The target is a DUF7831 domain-containing protein from Pseudomonas: MKVRFEERFTIKLVQSRPNEIFVFGDNLRRKGKKIGQAIIRPMPNAFGVPTKREPARYDAAYFSDQDDEIKAVEQALRDLYKLSRKYTLVFPLGGLGTGLAEMEKRSPKAWRRMNQILEEHFGVINGVVSRAAEPSLQP

The starting binder is a nanobody of 115 residues: QLQLVESGGGLVQAGGSMRLSCAASRNIGLPLAGWHRQAPGKQRELVAKIIFDITIYADSVKGRFTISRDNTKNTVYLQMNSLKVEDTAVYYCAAIDISAGKLYWGQGTQVTVSS

Computed backbone of the complex, before any changes:
């Protein structure tokens, strides 16, 4: 399996690893401010998985379990799987769709489908930050 | 030292077509390359990219634009069809030279779509 994780993406990190594919949560417009994972969007070896419609905070900018949204996620992950056969994939420890995209809350079907594909086909448990947020219940 | 030289920009009427070219100064194949654009007062945005064998498009251009490459000419192309006024921007080529581990940008070429 050729998957690894990074806690924080930077342009310097991505630039230093040109044979690795860095996976980040993106919007369908492929634009917007360079915050969070999306700071790497300009890098040719950055691969965006759509988790929002637009880079904005009004309700219509979020996924809402529309068929075209789910199909976009599935298509992106199919393309990413083809790359995984030859190249190391680098996932963010915080997960895809977990931050500003609010996928679990706003688009639970798309969220579950994305996570199912990540687990079954990539061996990736999405949202390590979400799992880390559980430690208040652990010794 | 890699140089990316863009060409093909200019004035075109809405509904028209235009092809942009980005030629690399060395034979590096361009497996990691893309086109970005920036309208006045806007942030630079991805238009299309090639990640090895995969192509990715911004939703606003999907079905209208096609990115391709010719490895024998070390050139990446952007075929733009059904152009709209909102496609008006400076278009930039970007590529990674894998052996150098470095990102390079072209100088940009203006595309103006008139109504």
């Amino acid at each position: 399996m050729k998957v690894r994780f990074e806690e924080r993406f930077t342009i310097k990190l991505v630039q230093s690893r040109p044979n690795e594919i860095f996976v980040f949560g993106d919007n369908l417009r492929r634009k917007g401010k360079k915050i969070g994972q999306a700071i790497i969007r300009p890098m040719p070896n950055a691969f965006g998985v759509p988790t929002k419609r637009e880079p904005a905070r009004y309700d219509a900018a979020y996924f809402s379990d529309q068929d075209d949204e789910i199909k976009a996620v599935e298509q992106a992950l199919r393309d990413l799987y083809k790359l995984s056969r030859k190249y190391t994939l680098v996932f963010p420890l915080g997960g895809l769709g977990t931050g500003l995209a609010e996928m679990e809350k706003r688009s639970p079907k798309a969220w579950r489908r994305m996570n199912q594909i990540l687990e079954e086909h990539f061996g990736v448990i999405n949202g390590v930050v979400s799992r880390a947020a559980e430690p208040s219940l652990q010794p | 030292q890699l140089q990316l030289v863009e060409s093909g920009g200019g004035l075109v009427q809405a509904g028209g077509s235009m092809r942009l070219s980005c030629a690399a100064s060395r034979n590096i194949g361009l497996p990691l390359a893309g086109w970005h654009r920036q309208a006045p007062g806007k942030q630079r945005e991805l238009v299309a990219k090639i990640i090895f064998d995969i192509t990715i498009y911004a939703d606003s251009v999907k079905g209208r634009f096609t990115i391709s490459r010719d490895n024998t000419k070390n050139t990446v192309y952007l075929q733009m069809n059904s152009l709209k006024v909102e496609d008006t921007a400076v278009y930039y080529c970007a590529a990674i030279d894998i052996s150098a581990g470095k990102l390079y940008w072209g100088q940009g070429t203006q595309v103006t779509v008139s109504s």

The site centres on the target's P42–N45 loop, which faces binder residues L32, H36, K49, I96 and L103. The binder's CDR2 also covers a hydrophobic patch formed by target I21, F47, L83 and Y87, while its framework meets the target's L28–K33 loop. Residues are numbered sequentially along each chain, not by an antibody scheme.

All structures and binding changes here are computed, not measured. Each trial makes one substitution in the working design, meaning the best design so far.

Does F to V at position 52 give the binder better affinity than it starts with? No, predicted affinity is poorer. In CDR2, F52 rests against target I21 and Y87, and with valine there the model finds no reliable binding arrangement. Valine is also hydrophobic, but is probably too short to cover what the ring does.

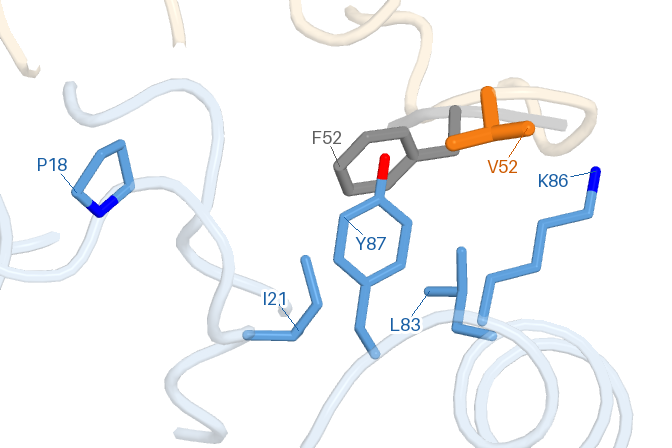
F to V at binder position 52, with the old side chain gray, the new one orange and target residues, including I21 and Y87, blue. The close-ups each come from a single predicted structure, whose polar contacts are dashed; the text follows the consensus of the predictions, so the two can differ.

How does K to I at position 49 change affinity? It is predicted to lower it sharply. This CDR2 lysine hydrogen-bonds to the backbone of target M43 and A46. The variant cannot be placed with confidence, but a likely cause is that isoleucine's side chain has no way to donate those bonds.

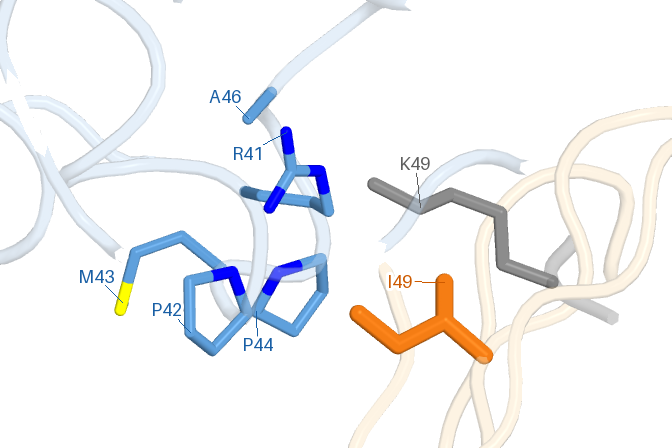
K to I at binder position 49, near target R41, M43 and A46.

Should a variant with A to M at position 33 bind worse than the working design? Yes, it is expected to bind far worse. A33, in CDR1, only grazes target P44. No dependable complex emerges with methionine, which suggests that light contact need not mean spare room for a long side chain.

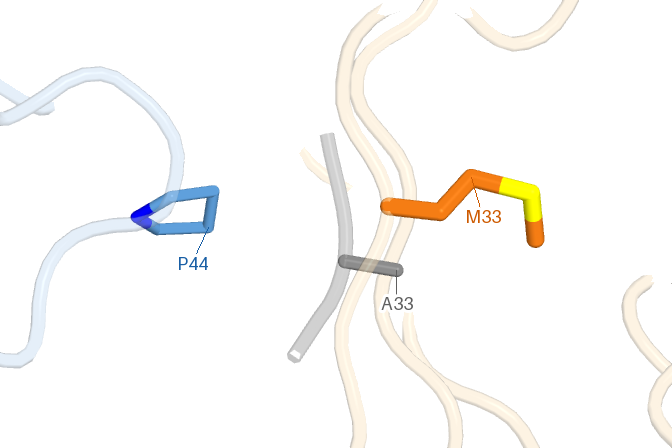
A to M at binder position 33, beside target P44.

Does I to F at position 98 improve affinity? No, computed affinity falls. I98, in CDR3, lies against target P18, whereas the phenylalanine variant's placement is uncertain. A broad, rigid ring may fit this spot less easily than an aliphatic side chain.

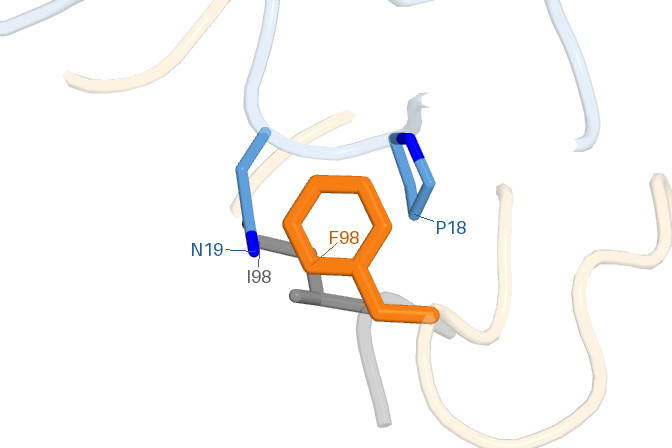
I to F at binder position 98, with target P18 and N19.

What does K to Y at position 49 do to affinity? The prediction is a large drop, with no trustworthy structure to inspect. Tyrosine can donate a hydrogen bond, but its neutral hydroxyl sits on a stiff ring. Taken with the isoleucine result, this suggests that the backbone of target M43 and A46 favors lysine's charged amine on its flexible stalk.

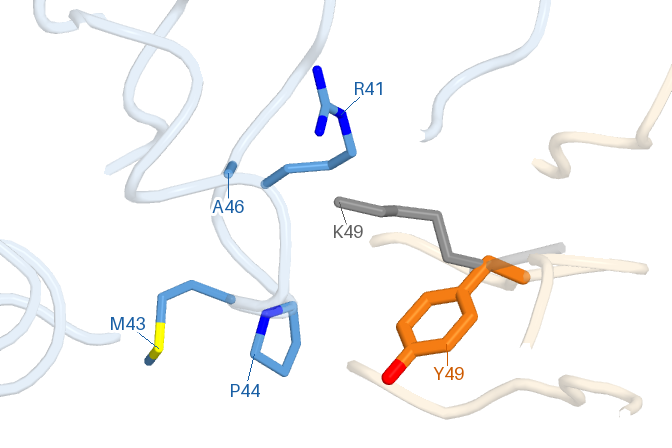
K to Y at binder position 49, among target R41, M43, P44 and A46.

Would L to E at position 32 make the binder weaker than the working design? Yes, much weaker in the model. L32, in CDR1, nestles against target P44 and N45. The variant's contacts are unresolved, but burying a carboxylate against a proline ring would plausibly strip it of water with little in return.

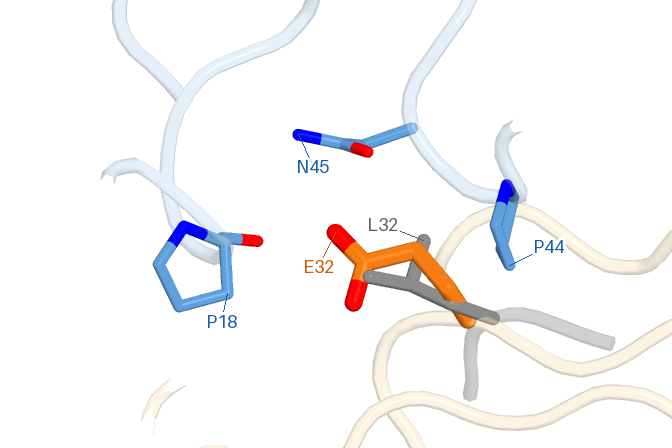
L to E at binder position 32, facing target P18, P44 and N45.

Does I to V at position 54 give better affinity than the working design has? Yes, predicted affinity is far better. In CDR2, I54 contacts D79, K82 and L83 on a target helix, and valine keeps D79 and L83. Elsewhere, binder K49 gains a hydrogen bond to the backbone of target R41, and the backbone of binder L103 gains one to target Q15, while binder Q43 loses its bond to the backbone of target K33. Trimming one carbon may let the whole binder settle more favorably. V54 is carried forward.

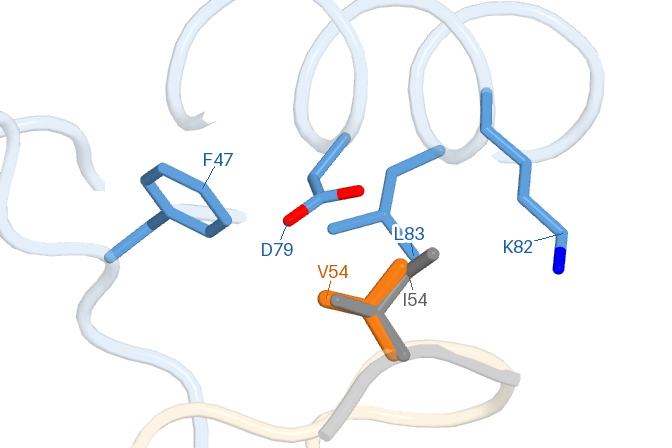
I to V at binder position 54, with target F47, D79, K82 and L83.

How does L to I at position 32 affect affinity? Modelled affinity drops steeply. In the working design, L32 touches target P18 as well as P44 and N45, but the isoleucine variant has no clear docking position. These side chains share size and hydrophobicity, so branching nearer the backbone may be enough to spoil the fit.

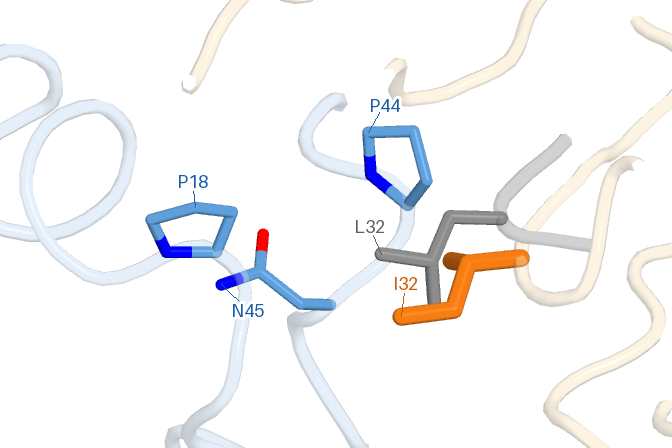
L to I at binder position 32, near target P18, P44 and N45.

Should I to G at position 98 weaken binding? Yes, the variant is predicted to bind worse. Isoleucine sits against target P18, which glycine hardly reaches, and the backbone hydrogen bond between binder L46 and target R30 also disappears. With phenylalanine also disfavored, a medium-sized aliphatic side chain seems to suit this position.

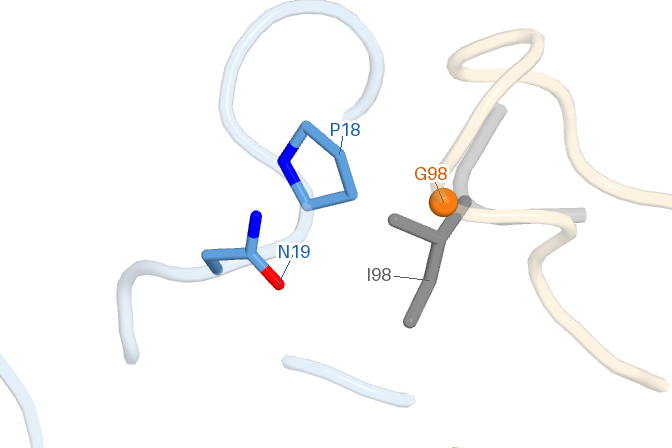
I to G at binder position 98, beside target P18 and N19.

Does L to I at position 103 raise affinity? No, computed affinity is far poorer. This CDR3 leucine covers target M43 and P44, and its backbone hydrogen-bonds to target Q15. The variant yields no reliable complex, though isoleucine's earlier branch could plausibly disturb either the packing or the local backbone.

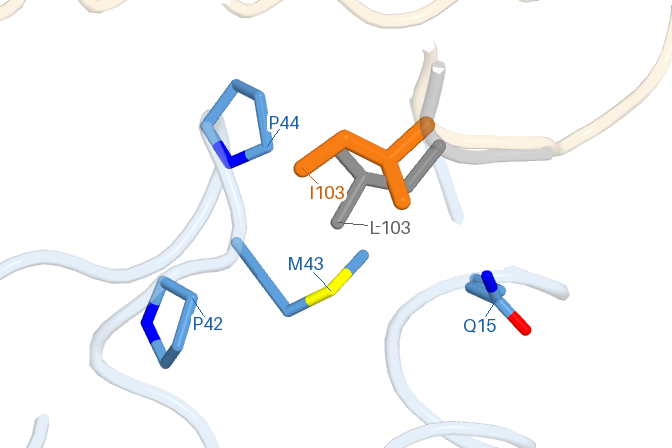
L to I at binder position 103, with target Q15, M43 and P44.

What happens to affinity with Y to E at position 57? It is predicted to fall greatly. Y57, in CDR2, only brushes target R30, and the variant's placement is uncertain, so the contacts do not explain the loss. The ring may help support the nanobody's own structure.

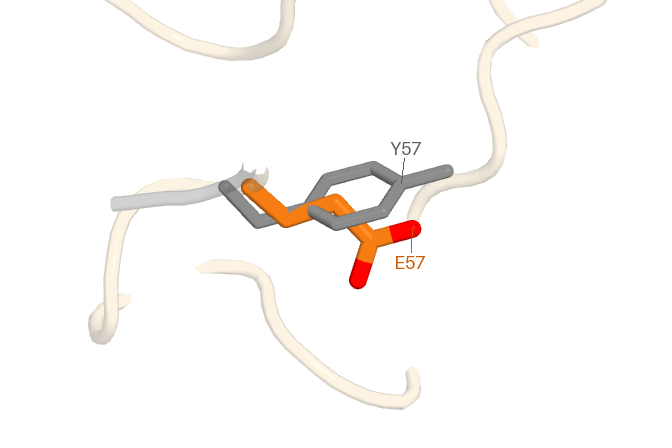
Y to E at binder position 57, with no target residue close enough to be drawn.

Is a variant with L to I at position 30 expected to bind worse than the working design? Yes, far worse. L30, in CDR1, has no consistent contact with the target, and the model cannot confidently dock the variant. Any explanation is indirect, perhaps a change in the shape of the binder loop that presents L32.

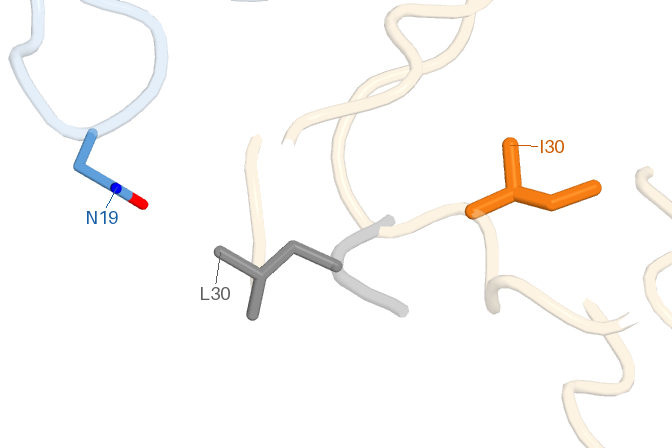
L to I at binder position 30, with the variant laid onto the earlier design's pose near target N19.

Does A to L at position 95 strengthen binding? No, predicted binding is much weaker. A95, in CDR3, skims target P44, and leucine leaves the complex unresolved. As at binder position 33, a larger side chain may crowd that proline or the neighboring binder residues.

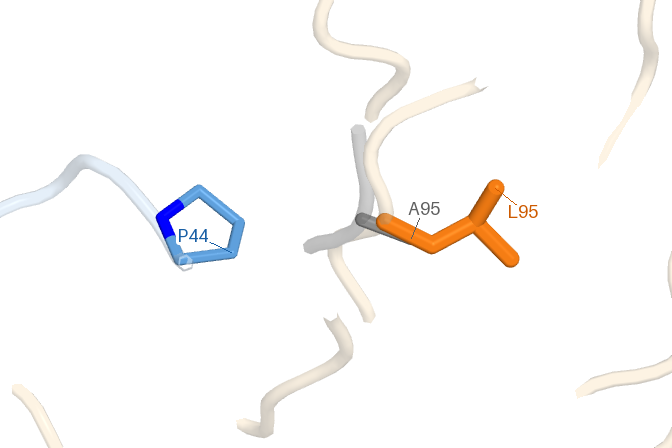
A to L at binder position 95, next to target P44.

How does V to A at position 54 change affinity? The model predicts a large decrease. Valine contacts target D79 and L83, while alanine retains only L83. Binder I51 picks up target N45, but binder L32 loses target P18 and binder K49 loses its bond to the backbone of target R41. Valine appears to occupy a narrow size window between alanine and isoleucine.

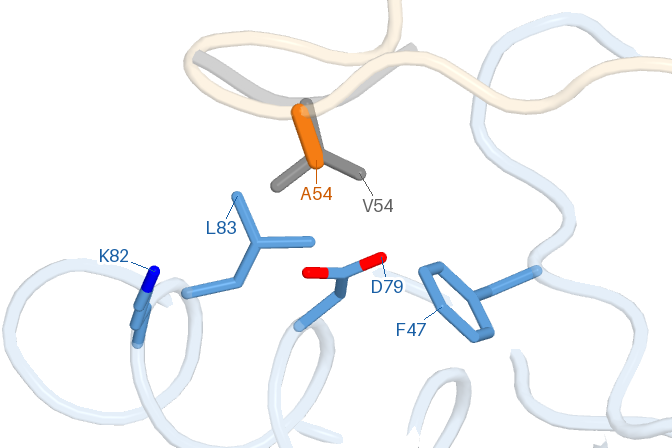
V to A at binder position 54, near target F47, D79, K82 and L83.

Should F to Y at position 52 leave the binder weaker than the working design? No, it is predicted to bind far better. Tyrosine keeps the ring's contacts with target I21 and Y87 and adds target L83, against which binder I51 also gains packing. This comes despite binder L32 losing target P18 and binder L103 losing its bond to target Q15. No hydrogen bond to the target appears for the new hydroxyl, so fuller coverage of the hydrophobic patch is the likelier reason, consistent with valine's poorer showing here. Y52 is kept.

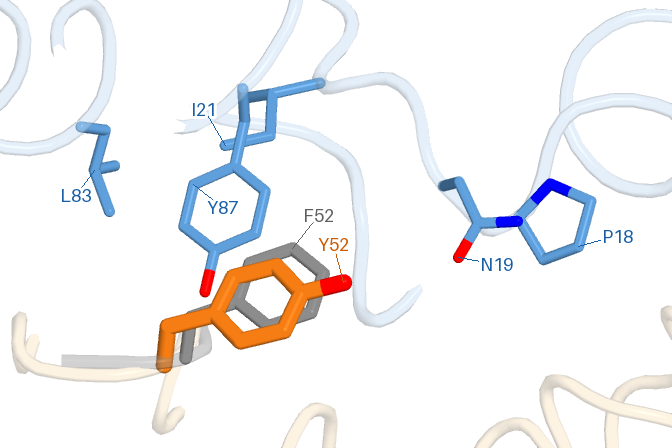
F to Y at binder position 52, with target I21, L83 and Y87.

The best design overall combines I to V at position 54 with F to Y at position 52: QLQLVESGGGLVQAGGSMRLSCAASRNIGLPLAGWHRQAPGKQRELVAKIIYDVTIYADSVKGRFTISRDNTKNTVYLQMNSLKVEDTAVYYCAAIDISAGKLYWGQGTQVTVSS

It is predicted to bind far better than the start, and its interface is modelled with confidence.

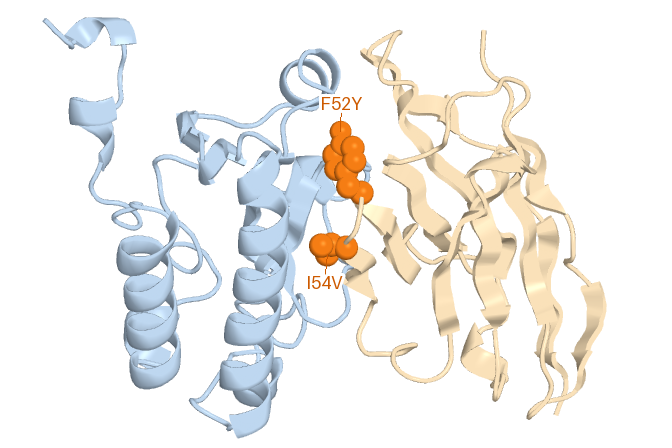
The final complex, with the target pale blue, the binder pale orange and the changed side chains, Y52 and V54, as orange spheres.

What, then, does this target want from a binder? At the hydrophobic patch, the predictions favor an aromatic ring at binder position 52, preferably tyrosine, against target I21, L83 and Y87, and valine at 54 against target D79 and L83. At the central loop, they favor lysine at binder position 49, bonding to the backbone of target R41, M43 and A46, with leucines at 32 and 103 and small alanines at 33 and 95 around target P44. Isoleucine at 98 suits target P18. The final model also has binder L46 and D59 making backbone hydrogen bonds with target R30 and L28, and a salt bridge from binder D59 to target R29, though no trial substitutes those residues.

The predictions argue against replacing binder K49, adding bulk or negative charge beside target P44, and treating leucine and isoleucine as interchangeable. They also favor keeping binder L30 and Y57, which appear to matter despite having little or no contact with the target.